Nanobody variants against the ethanolamine utilization protein EutN

Target, EutN from the Terrabacteria group: MIIAKVVGSIVATTKAEKLTGKKLLIVTPLDMKSIEEDGKPLVAIDTVGSGIGEVVLVVSGSSARQTEATTGVPVDAAIVGIVDQIEIQGNLTFSKGGS

Starting nanobody, numbered sequentially along the chain: QVQLVESGGGLVQAGGSLRLSCAASGRISSDSIMGWYRQAPGKQRELVAAITSGGITEYGDFVKGRFTISRGNAKNTVYLQMNSLSVEDTAVYYCAALDPTYDGGRPIGGRMKIYWGQGTQVTVSS

The two are predicted to dock like this:
């Protein structure tokens, strides 16, 4: 289970041939403590309606939905949450929307 | 406001055992997920173990049955029993709590707040 930032999307070749409501998003891993970029981008299935610029929780293995992966990206990663806030030792280090 | 305090880290010989503890100060909901992550120098952060309030667990692939996560009766404390430790387990171990975001006393589906501890060093010597 990792934290990542949504940085893009993959458009399916045809909407009628894919499962409806499934989106493939490109996410960049973040350091769970510092929120700095920490790894190579990967493709994940969006289950929660996340969008570009959001910080998200990503899971893999049996908890993820497998996709028809196209090239070299993990096929069993899924976005399962949108992160509103992160606190470290009682200090707010991330807040969505600046709240 | 929630603070997580880790304890139980230290130096241990390979093949040995350690038990990590993490206690939350402040309120976390009964719907929260608590767990442990680790980071070794030059490596990515990785999940060690997570547990729901209902007792459902997830482990990182490297655990291979050596570690057991458990959660205290009050649901604000999590433990990690680490057995058969090897030098590859040397890392800083971080406690985390994932709590739903609430509006008007109701959870907003798919949205969460994350709380982190400071981390505790585990060093396994050969």
């Amino acid at each position: 289970m990792i934290i990542a930032k949504v940085v893009g999307s993959i458009v399916a070749t045809t909407k009628a041939e894919k499962l409806t409501g499934k989106k493939l998003l490109i996410v960049t891993p973040l350091d769970m403590k510092s929120i700095e970029e920490d790894g190579k981008p990967l493709v994940a299935i969006d289950t929660v309606g996340s969008g570009i610029g959001e910080v998200v929780l990503v899971v893999s293995g049996s908890s993820a939905r497998q996709t028809e992966a196209t090239t070299g990206v993990p096929v069993d990663a899924a976005i399962v949450g949108i992160v509103d806030q992160i606190e470290i030792q009682g200090n707010l280090t991330f807040s969505k929307g600046g709240s | 406001q929630v603070q997580l305090v880790e304890s139980g880290g230290g130096l241990v010989q390979a093949g040995g055992s350690l038990r990590l503890s993490c206690a939350a100060s402040g309120r976390i909901s009964s719907d929260s997920i608590m767990g442990w992550y680790r980071q070794a120098p030059g490596k990515q952060r990785e999940l060690v173990a997570a547990i729901t309030s209902g007792g459902i667990t997830e482990y990182g692939d490297f655990v291979k049955g050596r570690f057991t996560i458990s959660r205290g009766n009050a649901k604000n404390t999590v433990y990690l029993q680490m057995n058969s430790l090897s030098v590859e387990d040397t890392a800083v171990y971080y406690c985390a709590a994932l709590d739903p975001t609430y509006d008007g006393g109701r959870p907003i589906g798919g949205r969460m707040k994350i709380y982190w501890g400071q981390g505790t060093q585990v060093t396994v010597s050969s």

All structures here are computed, and every statement about binding is a prediction from a modelled interface rather than a measurement.

(1) The starting design is the current lead, and the first variant makes two edits in its CDR3, L98A and G110V. L98 rests against target L57, while G110 forms a backbone hydrogen bond with target I82. The result is a predicted loss, with no reliable placement of the binder. Alanine may give up hydrophobic contact, or valine may crowd the backbone pairing, but the two effects cannot be separated.

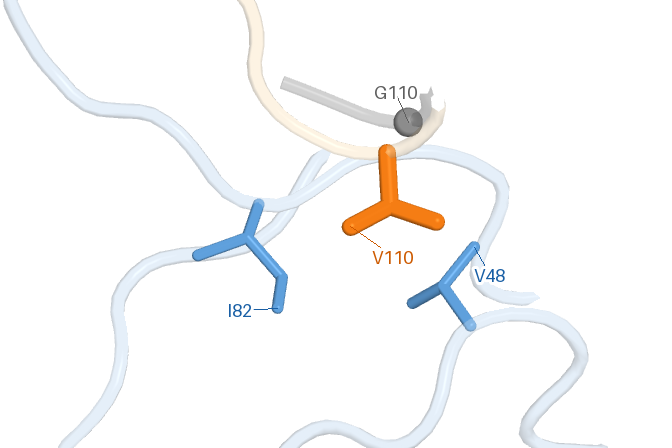
G110V near target V48 and I82, with the old side chain in gray, the new one in orange and target residues in blue. Dashes in these pictures mark polar contacts in a single prediction; a bond that most other predictions lack is treated as absent in the text.

(2) G110S alone replaces the glycine that pairs with target I82. The modelled interaction is about unchanged, so the current lead keeps glycine. Serine preserves the backbone bond and reaches target V48, while binder R111 loses contact with target K96. There seems to be room for a small side chain, but little benefit.

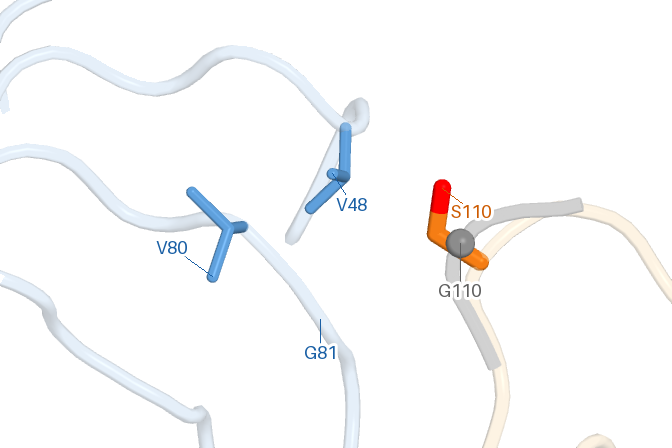
G110S beside target V48, V80 and G81.

(3) E58L changes a CDR2 glutamate that grazes target S60, and Y115N changes a CDR3 tyrosine lying against target E87. Together they are expected to hurt. The bound arrangement is uncertain, so no new contacts explain the result; losing either the carboxylate or the broad aromatic ring could matter.

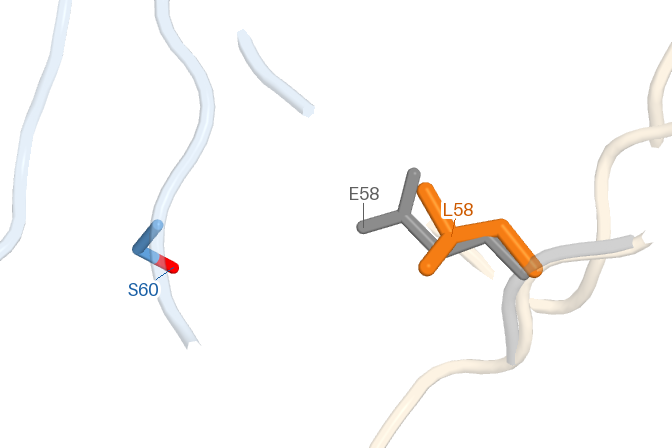
E58L near target S60, with the variant laid onto the earlier design's pose.

(4) K113Q removes the charge from a CDR3 residue that leans on target Q85. Predicted binding stays roughly level, and the edit is not kept. Glutamine only brushes Q85, which suggests that the lysine's contact contributes little in this design.

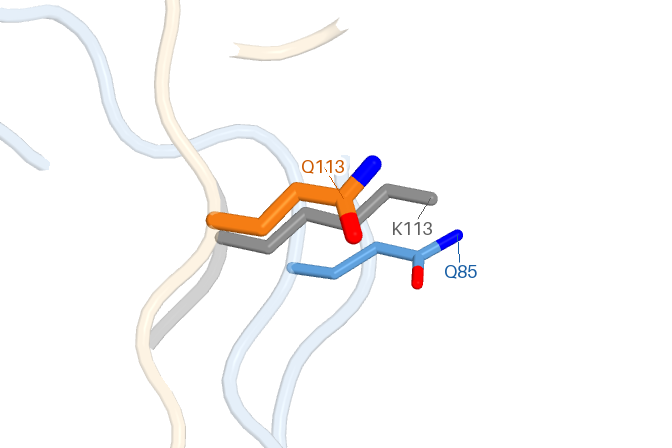
K113Q next to target Q85.

(5) K113E reverses the charge beside target Q85, and I114W enlarges the next residue. I114 sits among target I3, V83 and I86, with its backbone hydrogen-bonded to target Q85 and E87. The modelled interaction gets much weaker, and no dependable complex emerges. Tryptophan may be too large for that hydrophobic patch, and glutamate may be repelled by target E87.

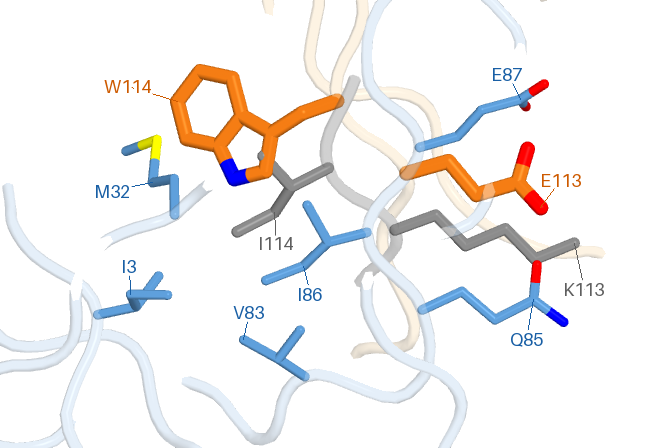
I114W and K113E with target I3, M32, V83, Q85, I86 and E87.

(6) I114P alters only that isoleucine, with its hydrophobic contacts and its backbone bonds to target Q85 and E87. A large predicted loss follows, and the binder cannot be placed with confidence. Proline has no amide hydrogen to donate and restricts the backbone, so it probably disrupts the strand-like pairing between CDR3 and the target.

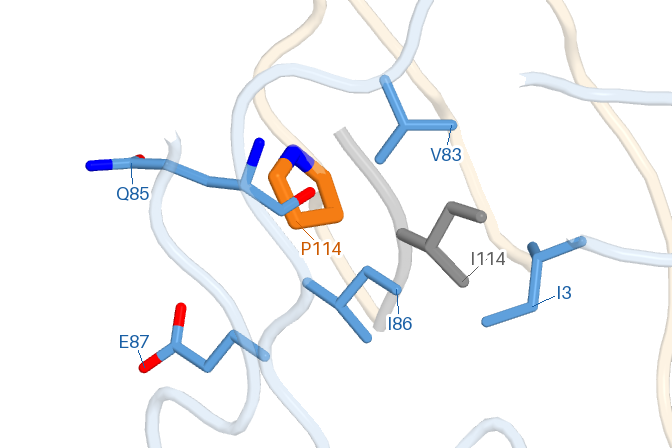
I114P among target I3, V83, Q85, I86 and E87.

(7) G110Q and R111S change neighbouring CDR3 residues. G110 pairs with target I82, while R111 touches I82, forms a salt bridge with target D84 and lies against the similarly charged target K96. This pair is expected to hurt. The model gives no trustworthy geometry, though serine may be too short to replace the arginine's contacts, and glutamine may fit poorly in place of glycine.

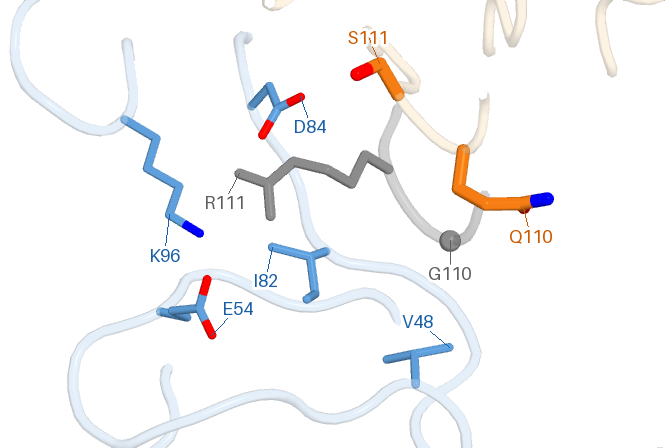
R111S and G110Q laid onto the earlier design's pose, with target V48, E54, I82, D84 and K96.

(8) R111V puts a short, branched hydrocarbon where arginine meets target I82, D84 and K96. The modelled interaction becomes far weaker, leaving the binder's position unresolved. Valine offers D84 neither a charge nor a side-chain hydrogen bond, a plausible reason for the loss.

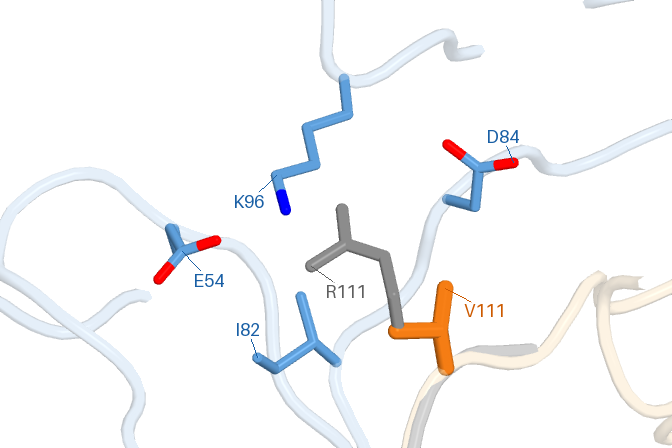
R111V with target E54, I82, D84 and K96.

(9) R111E reverses the charge of the same arginine, which lies near both acidic D84 and basic K96 on the target. The predicted loss is large. No convincing pose is available, but repulsion from D84 probably outweighs any attraction to K96.

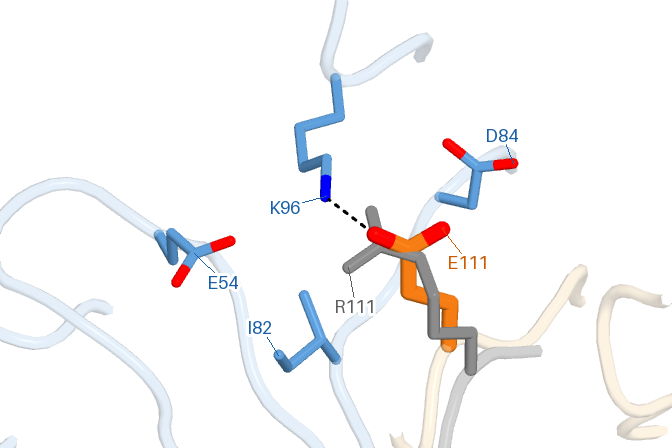
R111E with target E54, I82, D84 and K96.

(10) R111H places an imidazole ring at this position, where arginine contacts target I82, D84 and K96. This brings a predicted gain, and the variant becomes the current lead. Histidine stays against I82 and D84, hydrogen-bonds to D84 and no longer meets K96. Being mostly neutral, it likely satisfies the aspartate without pressing a positive charge against the lysine.

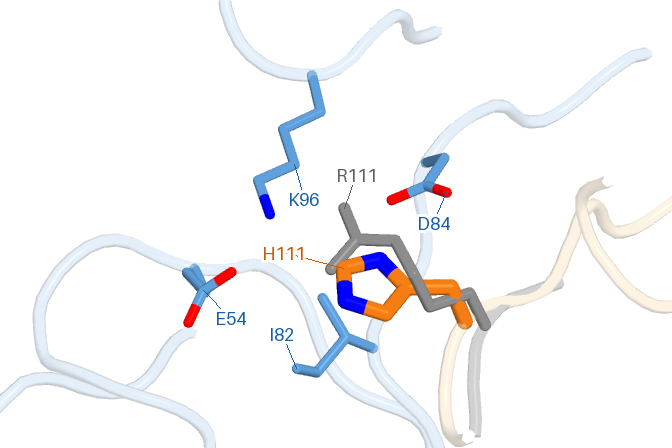
R111H with target E54, I82, D84 and K96.

(11) L98I and M112I change two residues that touch target L57. M112 also contacts target G81 and V83, and its backbone pairs with target I82 and D84. The modelled interaction gets stronger, and both edits join the current lead. I98 adds contact with target M1, while I112 gives up G81 but keeps the rest. The added contact may help, as may isoleucine's preference for an extended backbone, but neither edit can be credited alone.

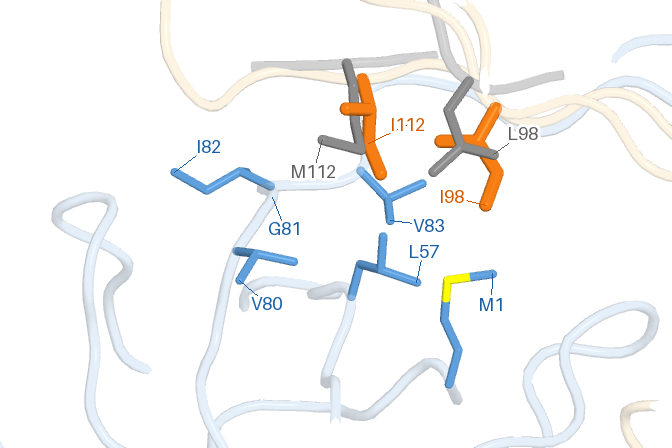
M112I and L98I with target M1, L57, V80, G81, I82 and V83.

(12) H111F and K113W bring in large hydrophobic rings. H111 hydrogen-bonds to target D84, and K113 lies along target Q85. The combination is expected to hurt greatly. F111 touches target I82, D84 and K96 but lacks the hydrogen bond, and W113 covers target Q85 and E87. Shielding polar groups from water without giving them partners probably costs more than the added contact returns.

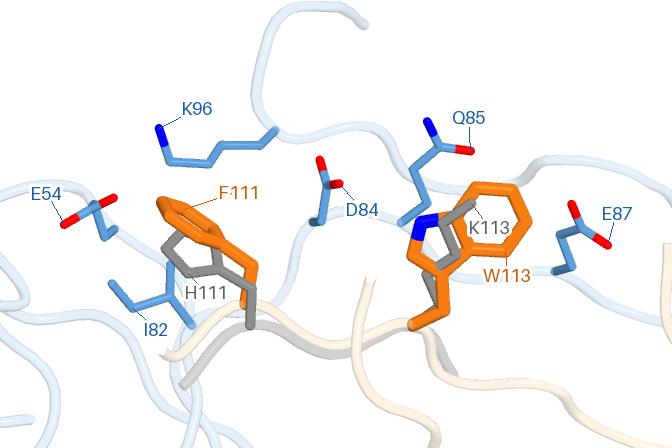
H111F and K113W with target E54, I82, D84, Q85, E87 and K96.

(13) E58Y is combined with I114V. In the current lead, E58 hydrogen-bonds to the backbone of target M1, and I114 nestles against target V83 and I86. The modelled interaction gets weaker. Y58 finds no lasting partner, V114 keeps its backbone bonds but falls short of I86, and binder Q44 loses contact with target D38. Either the missing hydrogen bond or the smaller hydrophobic side chain could be responsible.

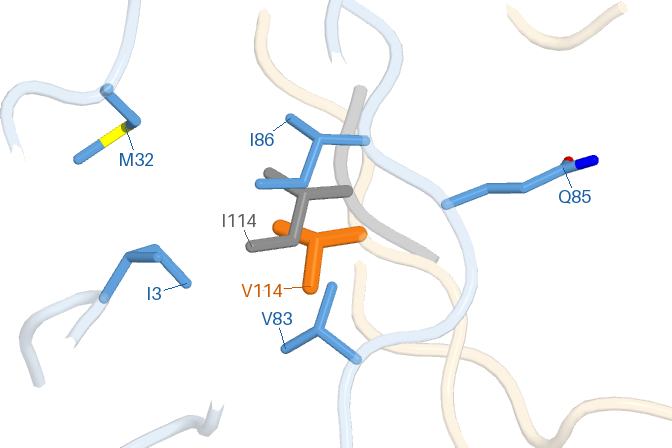
I114V among target I3, M32, V83, Q85 and I86.

(14) I112F and I114H replace the isoleucines that together cover target L57, V83 and I86. The outcome is a large predicted loss, with no well-defined complex. Phenylalanine may crowd the paired backbones, and polar histidine may be a poor match for this hydrophobic surface.

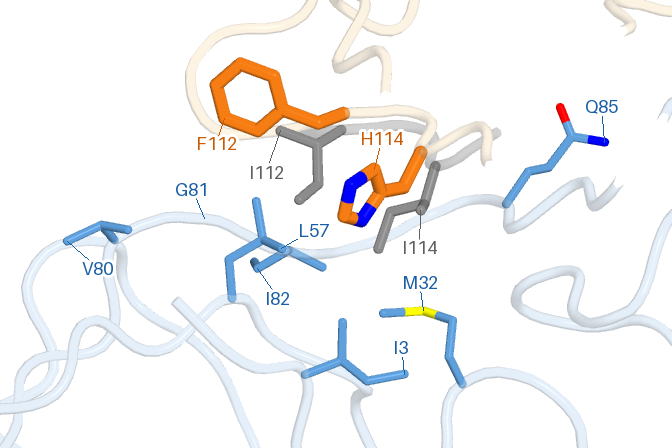
I112F and I114H with target I3, M32, L57, V80, G81, I82 and Q85.

(15) E58L replaces the glutamate bonded to the backbone of target M1, and I98W enlarges the residue touching target M1 and L57. The modelled interaction weakens sharply. L58 makes no stable contact, while W98 retains both neighbours. The lost hydrogen bond may contribute, and so may the ring's bulk, although the contacts themselves do not show crowding.

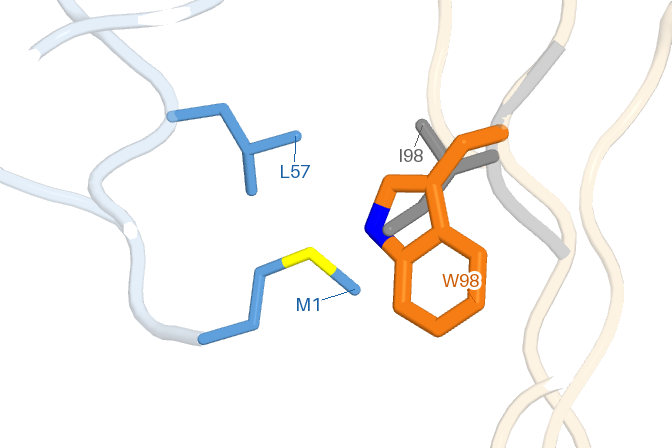
I98W beside target M1 and L57.

(16) I56T changes a CDR2 residue with no consistent target contact, and T101R changes a CDR3 threonine that hydrogen-bonds to target D84. The edits are expected to hurt. T56 remains unengaged, R101 forms a salt bridge with D84, and binder K113 gains a hydrogen bond to target Q85 and a salt bridge with target E87. These contacts do not explain the loss, a reminder that added salt bridges need not improve a design.

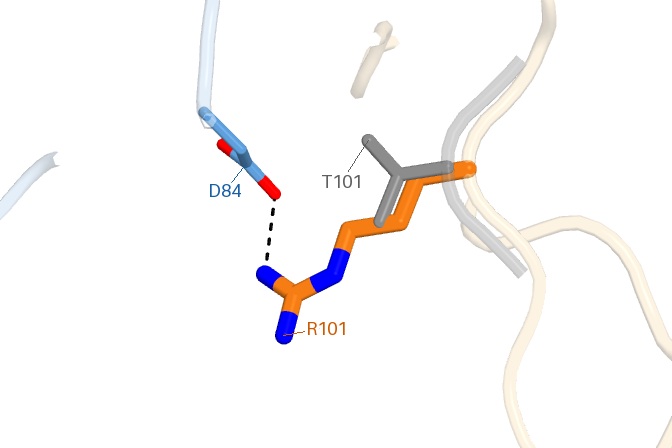
T101R next to target D84.

(17) G110L adds a side chain where glycine pairs with target I82, and Y115G removes the ring resting on target E87. The predicted loss is large, and the binder shifts. L110 now lies against target L57, G81 and I82, while G115 only skims target Q89. Some contacts appear elsewhere, but binder I98 leaves L57 and binder T101 loses its bond to target D84. Leucine seems to take over the site of binder I112, pulling the strand out of register, though the missing tyrosine may also contribute.

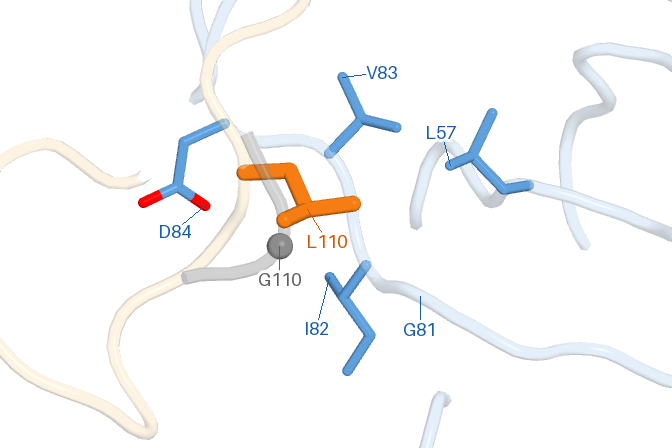
G110L with target L57, G81, I82, V83 and D84, the old binder laid onto the new pose.

(18) E58I and G110D alter residues that hydrogen-bond to the target backbone at M1 and I82, respectively. The modelled interaction gets weaker. I58 loses its bond and only grazes target S63, while D110 keeps the backbone pairing and meets target V48. Possible costs are the lost polar contact and a charge placed against a hydrophobic side chain.

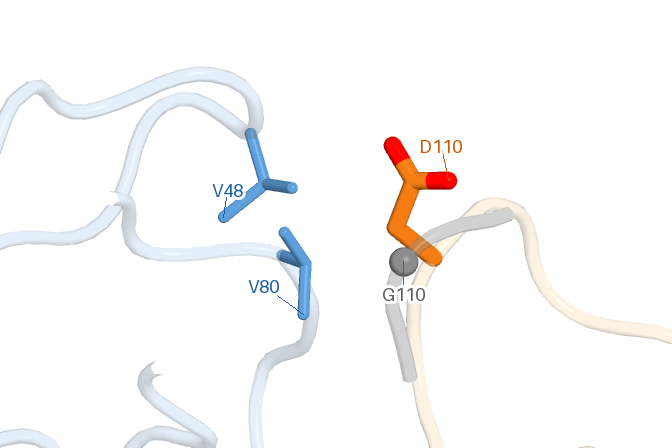
G110D near target V48 and V80.

(19) I33P changes a CDR1 residue in faint contact with target M1, and I98M changes the isoleucine against target M1 and L57. The pair is expected to help and is carried into the current lead. P33 now rests on M1, as does binder A50, and M98 keeps both neighbours. Binder Q44 also gains contact with target D31, and the backbone of binder R45 hydrogen-bonds to it. Compact proline and flexible methionine may together allow a closer fit around M1, but their separate roles are unknown.

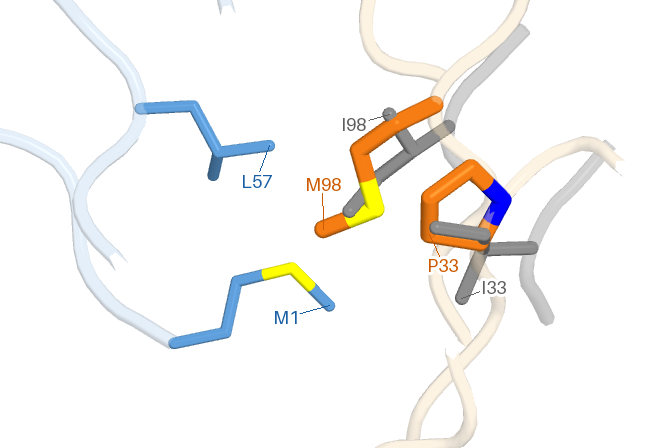
I98M and I33P beside target M1 and L57.

Variant 19 ranks best overall. It differs from the start by I33P, L98M, R111H and M112I and shows a large predicted gain over it, with moderate confidence in the modelled interface.

Final sequence: QVQLVESGGGLVQAGGSLRLSCAASGRISSDSPMGWYRQAPGKQRELVAAITSGGITEYGDFVKGRFTISRGNAKNTVYLQMNSLSVEDTAVYYCAAMDPTYDGGRPIGGHIKIYWGQGTQVTVSS

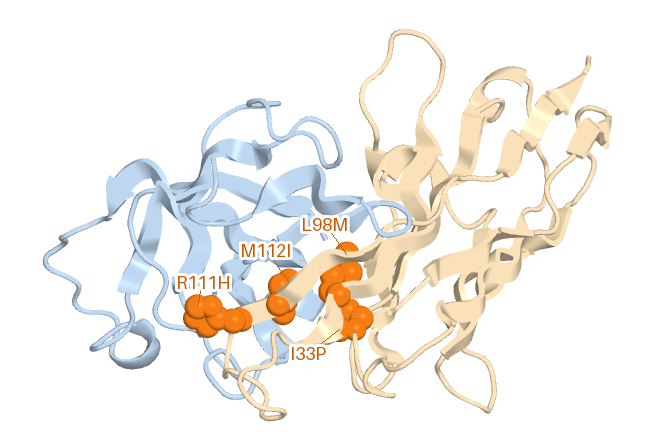
The whole final complex, with the target in pale blue, the binder in pale orange and side chains that differ from the start as orange spheres.

For this target, the predictions favor an extended binder segment whose backbone, at positions 110, 112, 114 and 116, pairs with target residues from I82 to Q89. Isoleucines at binder 112 and 114 suit the hydrophobic surface of target L57, V83 and I86, while binder W116 covers target M32 and I88. Binder 110 is best kept small, as glycine or serine. Target D84 appears to prefer mostly neutral hydrogen-bond donors, binder H111 and T101. Around target M1, the favored binder combination is P33, a flexible hydrophobic M98 and a hydrogen-bonding E58. Binder 113 accepts lysine or glutamine, and Y115 is best retained against target E87.

The clearest binder residues to avoid are proline at 114 and valine or glutamate at 111. On the less direct evidence of paired edits, the predictions also disfavor bulky aromatics at 98 and 112 to 114, phenylalanine at 111, arginine at 101, larger residues at 110, smaller ones at 114 or 115, and hydrophobic replacements for E58.